Designing a minibinder against a Steroidobacteraceae response regulator

The chemical problem at this site was to cover a greasy patch while satisfying opposite charges around it. The target, a response regulator transcription factor from Steroidobacteraceae, offered a helix mixing acidic and hydrophobic side chains, next to a loop where proline and phenylalanine lay among basic residues.

Target sequence: MSKSILIVDDELDLADVVGAALEDEGHRVTVAANGSEGLQRFQEQRPDLIICDLMMPFMDGATMCRQIRSDPAGADVPIMAMSVMDENALKVECVVYDAYLRKPFRRAVLLEAVSALLNRTCPRLGR

Starting binder: SEEERLERRERVLEALERMVNRALEAIDRGERVDVREILMLEDVPNFDLDEELFDRIEVGDNEENARRLREIRREIRRQLREVRRRRQ

A model of the two together, with the target as the first chain:
């Protein structure tokens, strides 16, 4: 039920808003202000979900996501991208993610997307 | 618990107010402001916006956006007073 969620976002007030919504659902939230801090948090404690806001310097966030996905410890950690950019524009930049939320989004949409990613069956256990 | 939820609600409303104040200050300086990032604040009733209007607010007339932001700020402050009253 309670899951650990890492939010990577340099807009700290927005991270507070998103984090509070997730805490109301019983999750534990950690915030990193940039991709380097995000990698540090990931390495200290593997989260159950990563939410990465692409409003940060784009290459920093995209680089973090690629590094986490290439790490065996992070290969199965779902990554949710948040952006004002159209998803097609993100594909041109080769951003790695499992889910995408276009800003602005409502609380209910955020919570549904998070729940969907957290409730994925573990393929390694369910084989 | 309800007290923990009220504490989080107060924190959210304070963050929302800071975001709105920064946007209004930028408009005062003559900068164009993309209000979409502020409108992710759905925990404040979007009393002047429906779903269709919400999707159309991207970059607009600074004077109109300032009026909308001041209305949102008034509602944030009203809800802050209510949350603080309930926590007493």
């Amino acid at each position: 039920m309670s899951k650990s969620i890492l939010i990577v976002d340099d807009e700290l007030d927005l991270a507070d808003v998103v984090g509070a919504a997730l805490e109301d659902e019983g999750h534990r939230v950690t915030v990193a202000a940039n991709g380097s801090e995000g990698l540090q948090r990931f390495q200290e404690q593997r989260p159950d979900l990563i939410i990465c806001d692409l409003m940060m310097p784009f290459m920093d966030g995209a680089t973090m996501c690629r590094q986490i996905r290439s790490d065996p410890a992070g290969a199965d950690v779902p990554i949710m991208a948040m952006s004002v950019m159209d998803e097609n524009a993100l594909k041109v930049e080769c951003v790695v993610y499992d889910a995408y939320l276009r800003k602005p989004f409502r609380r209910a949409v955020l919570l549904e997307a998070v729940s969907a990613l957290l409730n994925r069956t573990c393929p390694r256990l369910g084989r | 618990s309800e007290e923990e939820r009220l504490e989080r609600r107060e924190r959210v409303l304070e963050a929302l107010e800071r975001m709105v104040n920064r946007a209004l200050e930028a408009i005062d300086r003559g900068e164009r402001v993309d209000v979409r990032e502020i409108l992710m604040l759905e925990d404040v009733p979007n009393f002047d916006l429906d779903e269709e209007l919400f999707d159309r607010i991207e970059v607009g007339d600074n004077e109109e956006n300032a009026r909308r932001l001041r209305e949102i700020r008034r509602e944030i402050r009203r809800q802050l007073r209510e949350v603080r009253r309930r926590r007493q």

In the starting model, binder helix 1 ran along the target's acidic side, from Glu11 to Asp24, while helices 2 and 3 faced the target's Pro104 to Arg107. All structures and binding outcomes here came from computer predictions, not bench measurements. Each trial made several changes to the binder and was compared with the reference, meaning the leading design at that point, initially the starting binder.

1. R8K, A15K, R18G and E51Q made predicted binding much weaker. Binder Arg8 had formed a salt bridge with target Asp24, while binder Ala15 and Arg18 had met target Asp13, the arginine through another salt bridge. The variant could not be placed reliably, so its contacts were unknown, though glycine could not have supplied that charge.

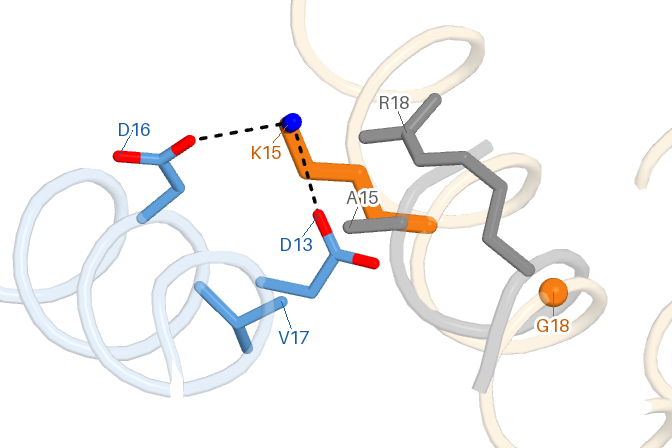
A15K and R18G near target Asp13, Asp16 and Val17, with old side chains in gray, new ones in orange and target residues in blue. These views use one predicted model apiece and draw its polar contacts as dashes; only those that persist from model to model count as bonds in the text.

2. With R11Q, V12L, N46Q and F54H, predicted binding was far weaker, again without a trustworthy model of the complex. Binder Arg11 had paired with target Glu23, and binder Val12 and Phe54 had rested against target Val17 and Pro104, respectively. Lost charge, crowding or a more polar ring could each have contributed.

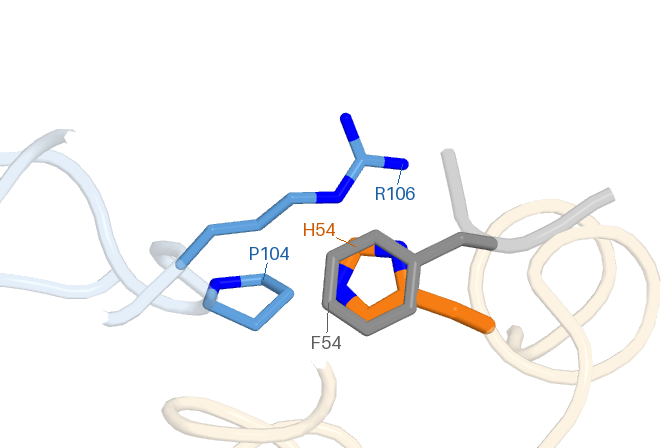
F54H beside target Pro104 and Arg106.

3. R18K, E51D and F54N gave weaker predicted binding. Binder Lys18 still lay against target Asp13 but lacked the salt bridge, suggesting that positive charge alone did not replace arginine's reach and shape. Binder Asn54 only grazed target Pro104, Asp51 found no lasting partner, and Glu42 lost its hydrogen bonds to the backbone of target Arg107 and Ala108.

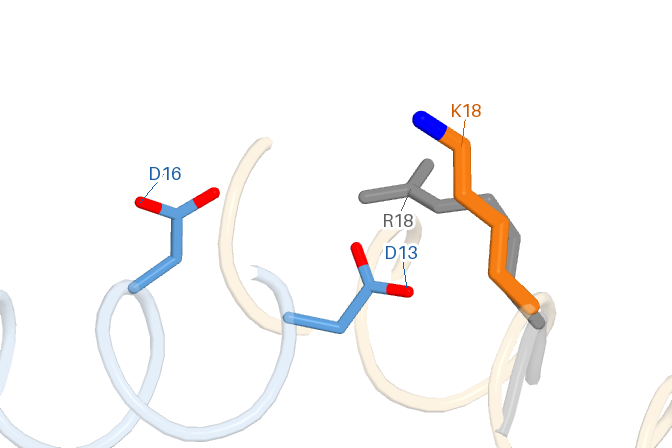
R18K near target Asp13 and Asp16.

4. Predicted binding was also weaker with A15G, L41Y and F54L. Without a methyl group, binder Gly15 scarcely reached target Asp13, and glycine may have loosened the helix. Binder Leu54 kept the contact with target Pro104, while Tyr41 merely brushed target Phe105 through Arg107. Binder Glu42 lost its hydrogen bond to the target Arg107 backbone.

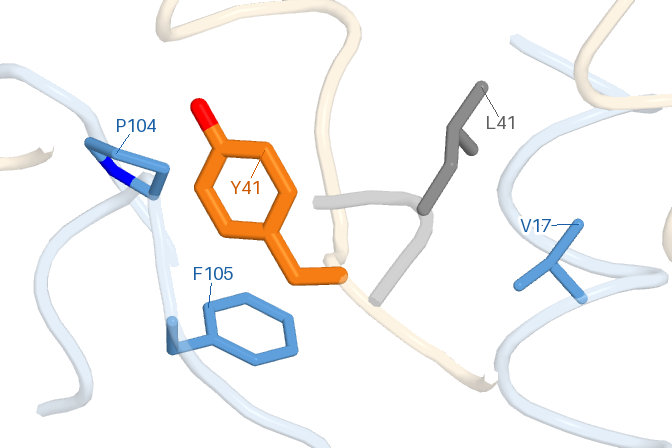
L41Y near target Val17, Pro104 and Phe105.

5. R8V, N46I, D50N and E51Q left predicted binding much weaker, with no dependable placement on the target. Of the binder residues replaced, only Arg8 had been well engaged, lying along target Ala20 and Glu23 and pairing with Asp24. Short, uncharged valine was therefore a plausible cause, though it was not tested alone.

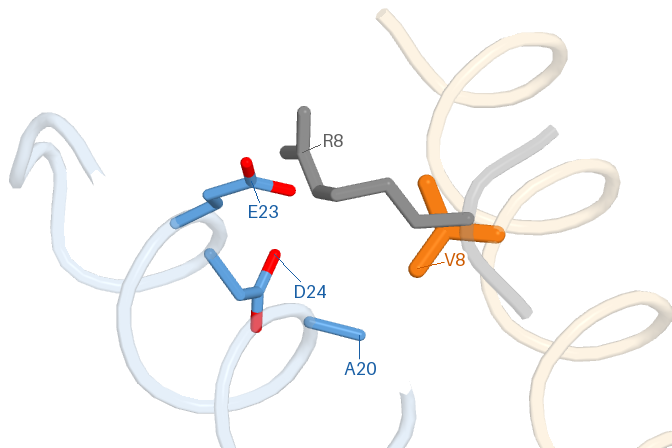
R8V beside target Ala20, Glu23 and Asp24.

6. A23R, V44L and E51D produced stronger predicted binding and became the new reference. Binder Arg23 formed a salt bridge with target Glu11, which alanine had not reached. Binder Asp51 paired with target Arg106, where glutamate had made only glancing contact; the same change had found no partner in trial 3, so context mattered. Binder Leu44 had no consistent contact at this stage. The new charge pairs probably outweighed binder Glu42 letting go of target Arg107 and Ala108, and binder Glu37 approaching the similarly charged target Glu11.

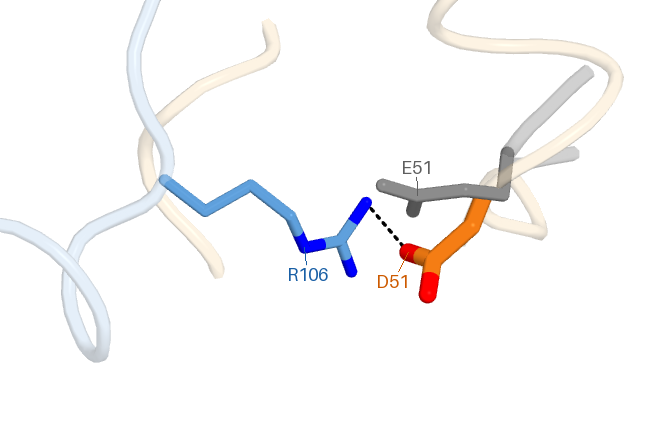
E51D beside target Arg106.

7. D34T, M40Q and D50K weakened predicted binding. Binder Met40 had nestled against target Leu14, Pro104 and Phe105, whereas polar Gln40 only skimmed target Val17 and Phe105. Binder positions 34 and 50 lost faint contacts, and binder Asp51 and Phe54 both disengaged from target Arg106, possibly because Lys50 put a positive charge nearby.

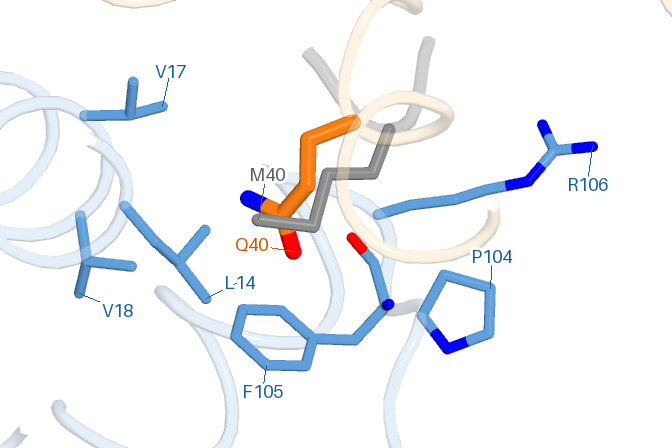
M40Q among target Leu14, Val17, Pro104 and Phe105.

8. Predicted binding grew stronger with V12A, P45Y, F47A and A66R, and all were carried into the reference. Binder Ala12 and Tyr45 only lightly touched target Val17 and Ala20, and Ala47 and Arg66 made no regular contact. Elsewhere, binder Met40 traded target Leu14 for Lys103, binder Leu41 took up target Leu14, and binder Asp43 settled against target Arg106, while binder Leu16 eased off target Val17. Removing a proline and trimming Val12 may have let helix 2 seat better, but no change was isolated.

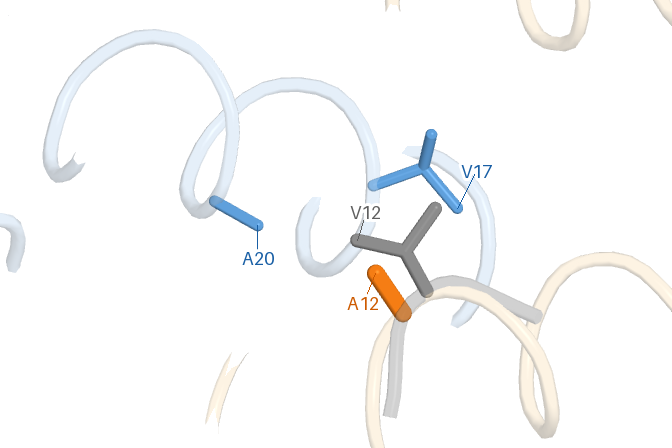
V12A near target Val17 and Ala20.

9. L16I, L41A, A47D and E63P left predicted binding essentially unchanged, so the reference stayed. Binder Ala41 kept target Val17 but lost Leu14. Binder Met40 picked up that leucine, and Ile16 met target Val17 more fully, suggesting that neighbors could share the hydrophobic coverage. Binder Asp47 and Pro63 had no persistent target contact.

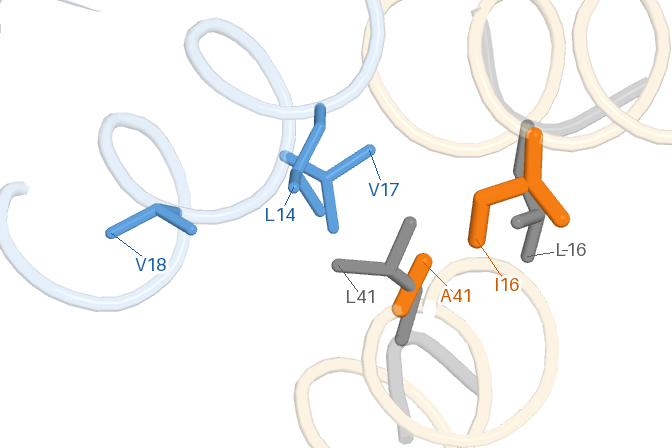
L41A and L16I near target Leu14, Val17 and Val18.

10. M40W, D43Y and F54W resulted in weaker predicted binding. Binder Trp40 added target Leu14 and a hydrogen bond to the Phe105 backbone. However, binder Tyr43 gave up aspartate's salt bridge with target Arg106 and hydrogen bond to the Arg107 backbone. Binder Trp54 also lost target Arg106, and Glu37 lost its pairing with target Lys103. The larger rings apparently did not repay these polar losses.

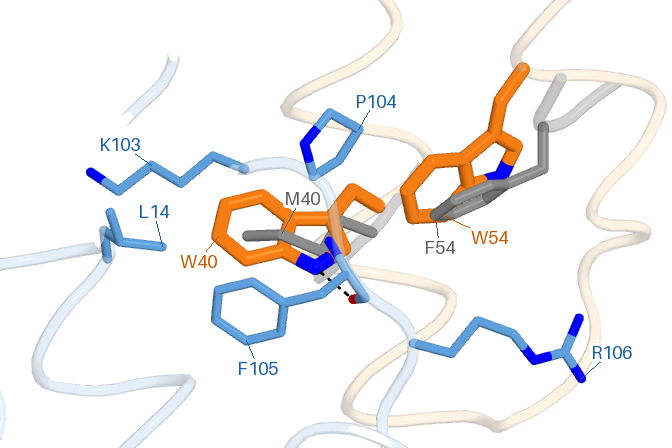
M40W and F54W near target Leu14 and Lys103 through Arg106.

11. With R8H, R36M and M40F, predicted binding became much weaker. Binder His8 hydrogen-bonded to target Asp24 but lost the salt bridge and the Ala20 contact. Binder Met36 stayed against target Pro104, and Phe40 exchanged target Lys103 for Leu14, while Phe54 slipped off target Phe105. The shorter, mostly neutral histidine was a suspect, although these modest differences did not fully explain so large a drop.

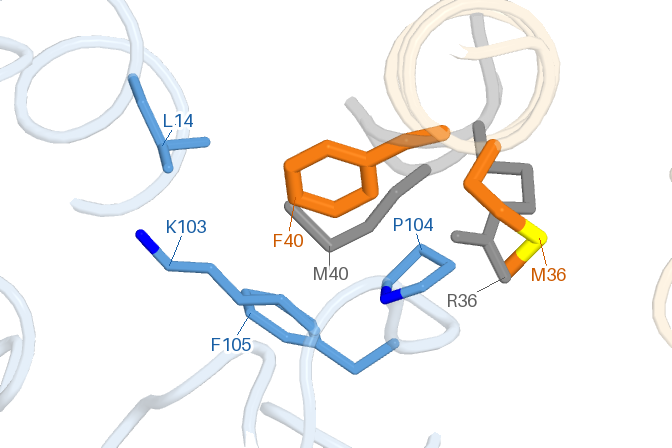
M40F and R36M near target Leu14, Lys103, Pro104 and Phe105.

12. E37V, M40I and Y45P gave weaker predicted binding, and the binder shifted on the target. Binder Val37 lost target Leu14 and the Lys103 salt bridge, while branched Ile40 met target Val17 and Phe105 but left Lys103 and Pro104. Binder Asp43 separated from target Arg106. The restored proline, which had no regular target contact, may have altered how helix 2 sat.

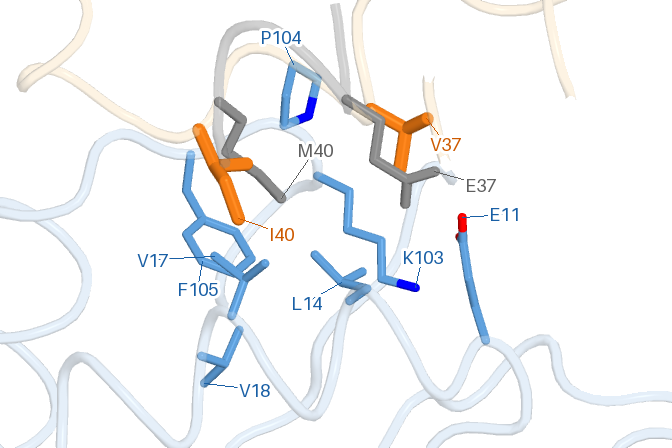
M40I and E37V near target Glu11, Leu14, Val17, Lys103, Pro104 and Phe105.

13. L16H, E37R, L41M and F54Y made predicted binding far weaker. Binder Arg37 paired with target Glu11 in place of Lys103, but binder Arg22 lost its own bridge to Glu11, so the arginines may have competed. Hydrophobic coverage also thinned: binder His16 left target Val17, Met41 left target Leu14, Tyr54 left target Pro104 and Phe105, and Leu44 left target Val18.

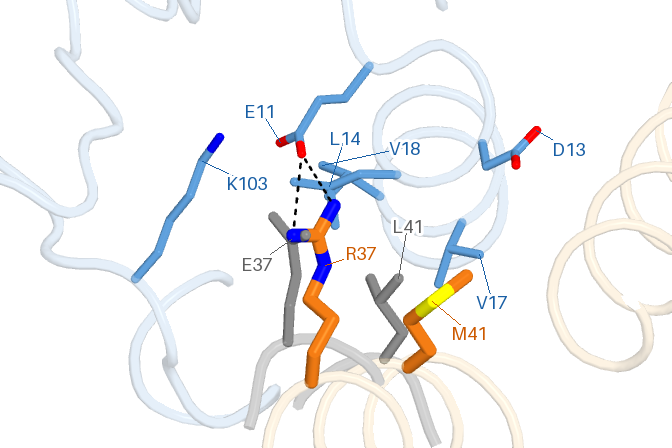
E37R and L41M near target Glu11, Leu14, Val17 and Lys103.

14. Predicted binding was weaker with R5H, M40D, L44W and Y45V. In the reference, binder Leu44 now sat among target Val18, Ala21, Arg107 and Leu110. Trp44 spread further, reaching target Val17, Phe105 and Arg106, and binder His5 hydrogen-bonded to target Asp24. But binder Asp40 abandoned target Lys103 through Phe105 to pair with Arg106, and binder Leu41 and Val45 lay clear of target Val17. Losing this central hydrophobic cover probably outweighed the gains.

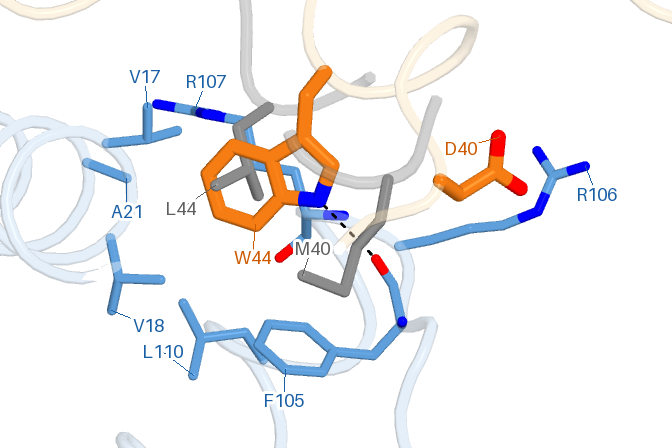
L44W and M40D near target Val18, Ala21, Phe105, Arg106, Arg107 and Leu110.

15. D28E, E37V, L39E and L49I yielded weaker predicted binding. Binder Glu28 and Glu39 had no steady partners, and Ile49 preserved the backbone hydrogen bond to target Arg106. Binder Val37 kept target Leu14 but could not pair with Lys103, and binder Arg22 lost target Glu11. Glu37 thus seemed worth keeping despite its nearness to the acidic target Glu11.

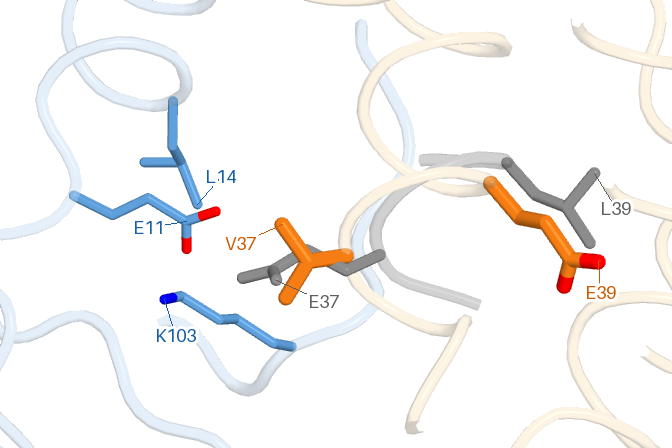
E37V and L39E near target Glu11, Leu14 and Lys103.

16. R8S, R18Y and L44I led to much weaker predicted binding. Binder Ser8 lost the salt bridge to target Asp24, and Tyr18 touched target Asp13 without pairing with it. Binder Arg22 and Arg23 also lost bridges, to target Asp13 and Glu11 respectively, while Ile44 traded target Val18 and Ala21 for Phe105. The widespread loss of charge pairing along helix 1 was the likeliest explanation.

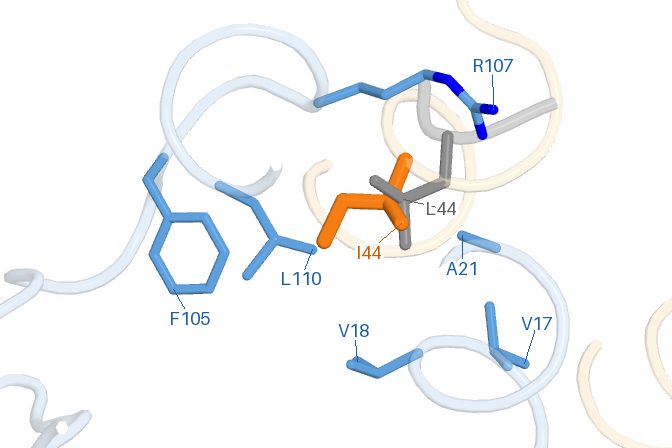
L44I among target Val18, Ala21, Phe105, Arg107 and Leu110.

17. With R5N, R8A, R18Y and L44D, predicted binding was far weaker, and no reliable arrangement emerged. The changes removed the binder arginines that had paired with target Asp24 and Asp13. They also put a carboxylate where binder Leu44 had met target Val18, Ala21 and Leu110, presumably a costly place to bury charge.

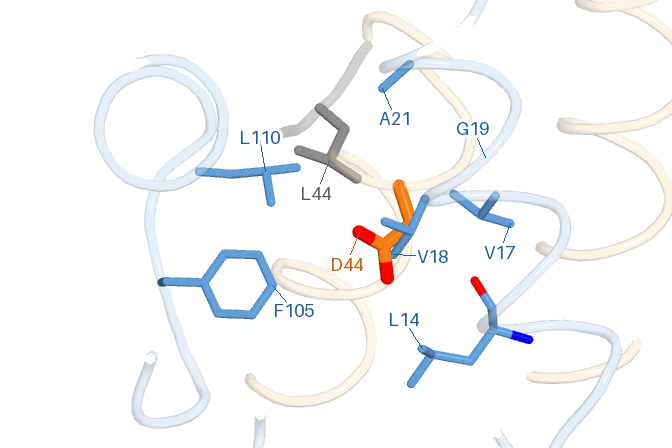
L44D, with the variant laid onto the reference's pose, near target Val18, Ala21, Phe105 and Leu110.

The best design overall came from trial 8 and carried V12A, A23R, V44L, P45Y, F47A, E51D and A66R. Its predicted binding was much stronger than the starting binder's, and its interface was modelled with confidence.

Final binder: SEEERLERRERALEALERMVNRRLEAIDRGERVDVREILMLEDLYNADLDDELFDRIEVGDNEENRRRLREIRREIRRQLREVRRRRQ

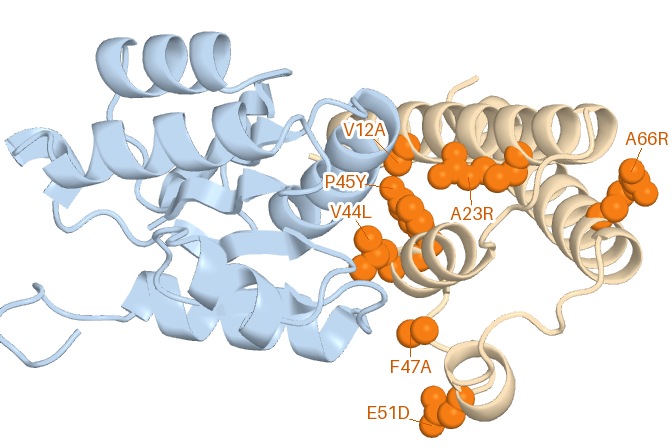
The whole final complex, with the target in pale blue, the binder in pale orange and side chains that differ from the start as orange spheres.

Because changes always came in groups, the preferences at individual positions remained inferences. Along the target's acidic side, the predictions favored binder arginines: Arg8 for Asp24, Arg18 and Arg22 for Asp13, and Arg22 and Arg23 for Glu11. Every trial that replaced Arg8 had much weaker predicted binding, even with lysine.

In the middle, the predictions favored moderately sized hydrophobic residues. Binder Met19 and Leu41 covered target Leu14, Met40 and Phe54 covered target Pro104 and Phe105, and Leu44 sat among target Val18, Ala21 and Leu110. At the target's basic loop, they favored binder Glu37 for Lys103 and Asp43 and Asp51 for Arg106, supported by backbone hydrogen bonds from binder positions 44 and 49.

The predictions argued against stripping the helix 1 arginines, putting polar or acidic groups at binder positions 40 and 44, and trading established salt bridges for larger rings or a competing charge.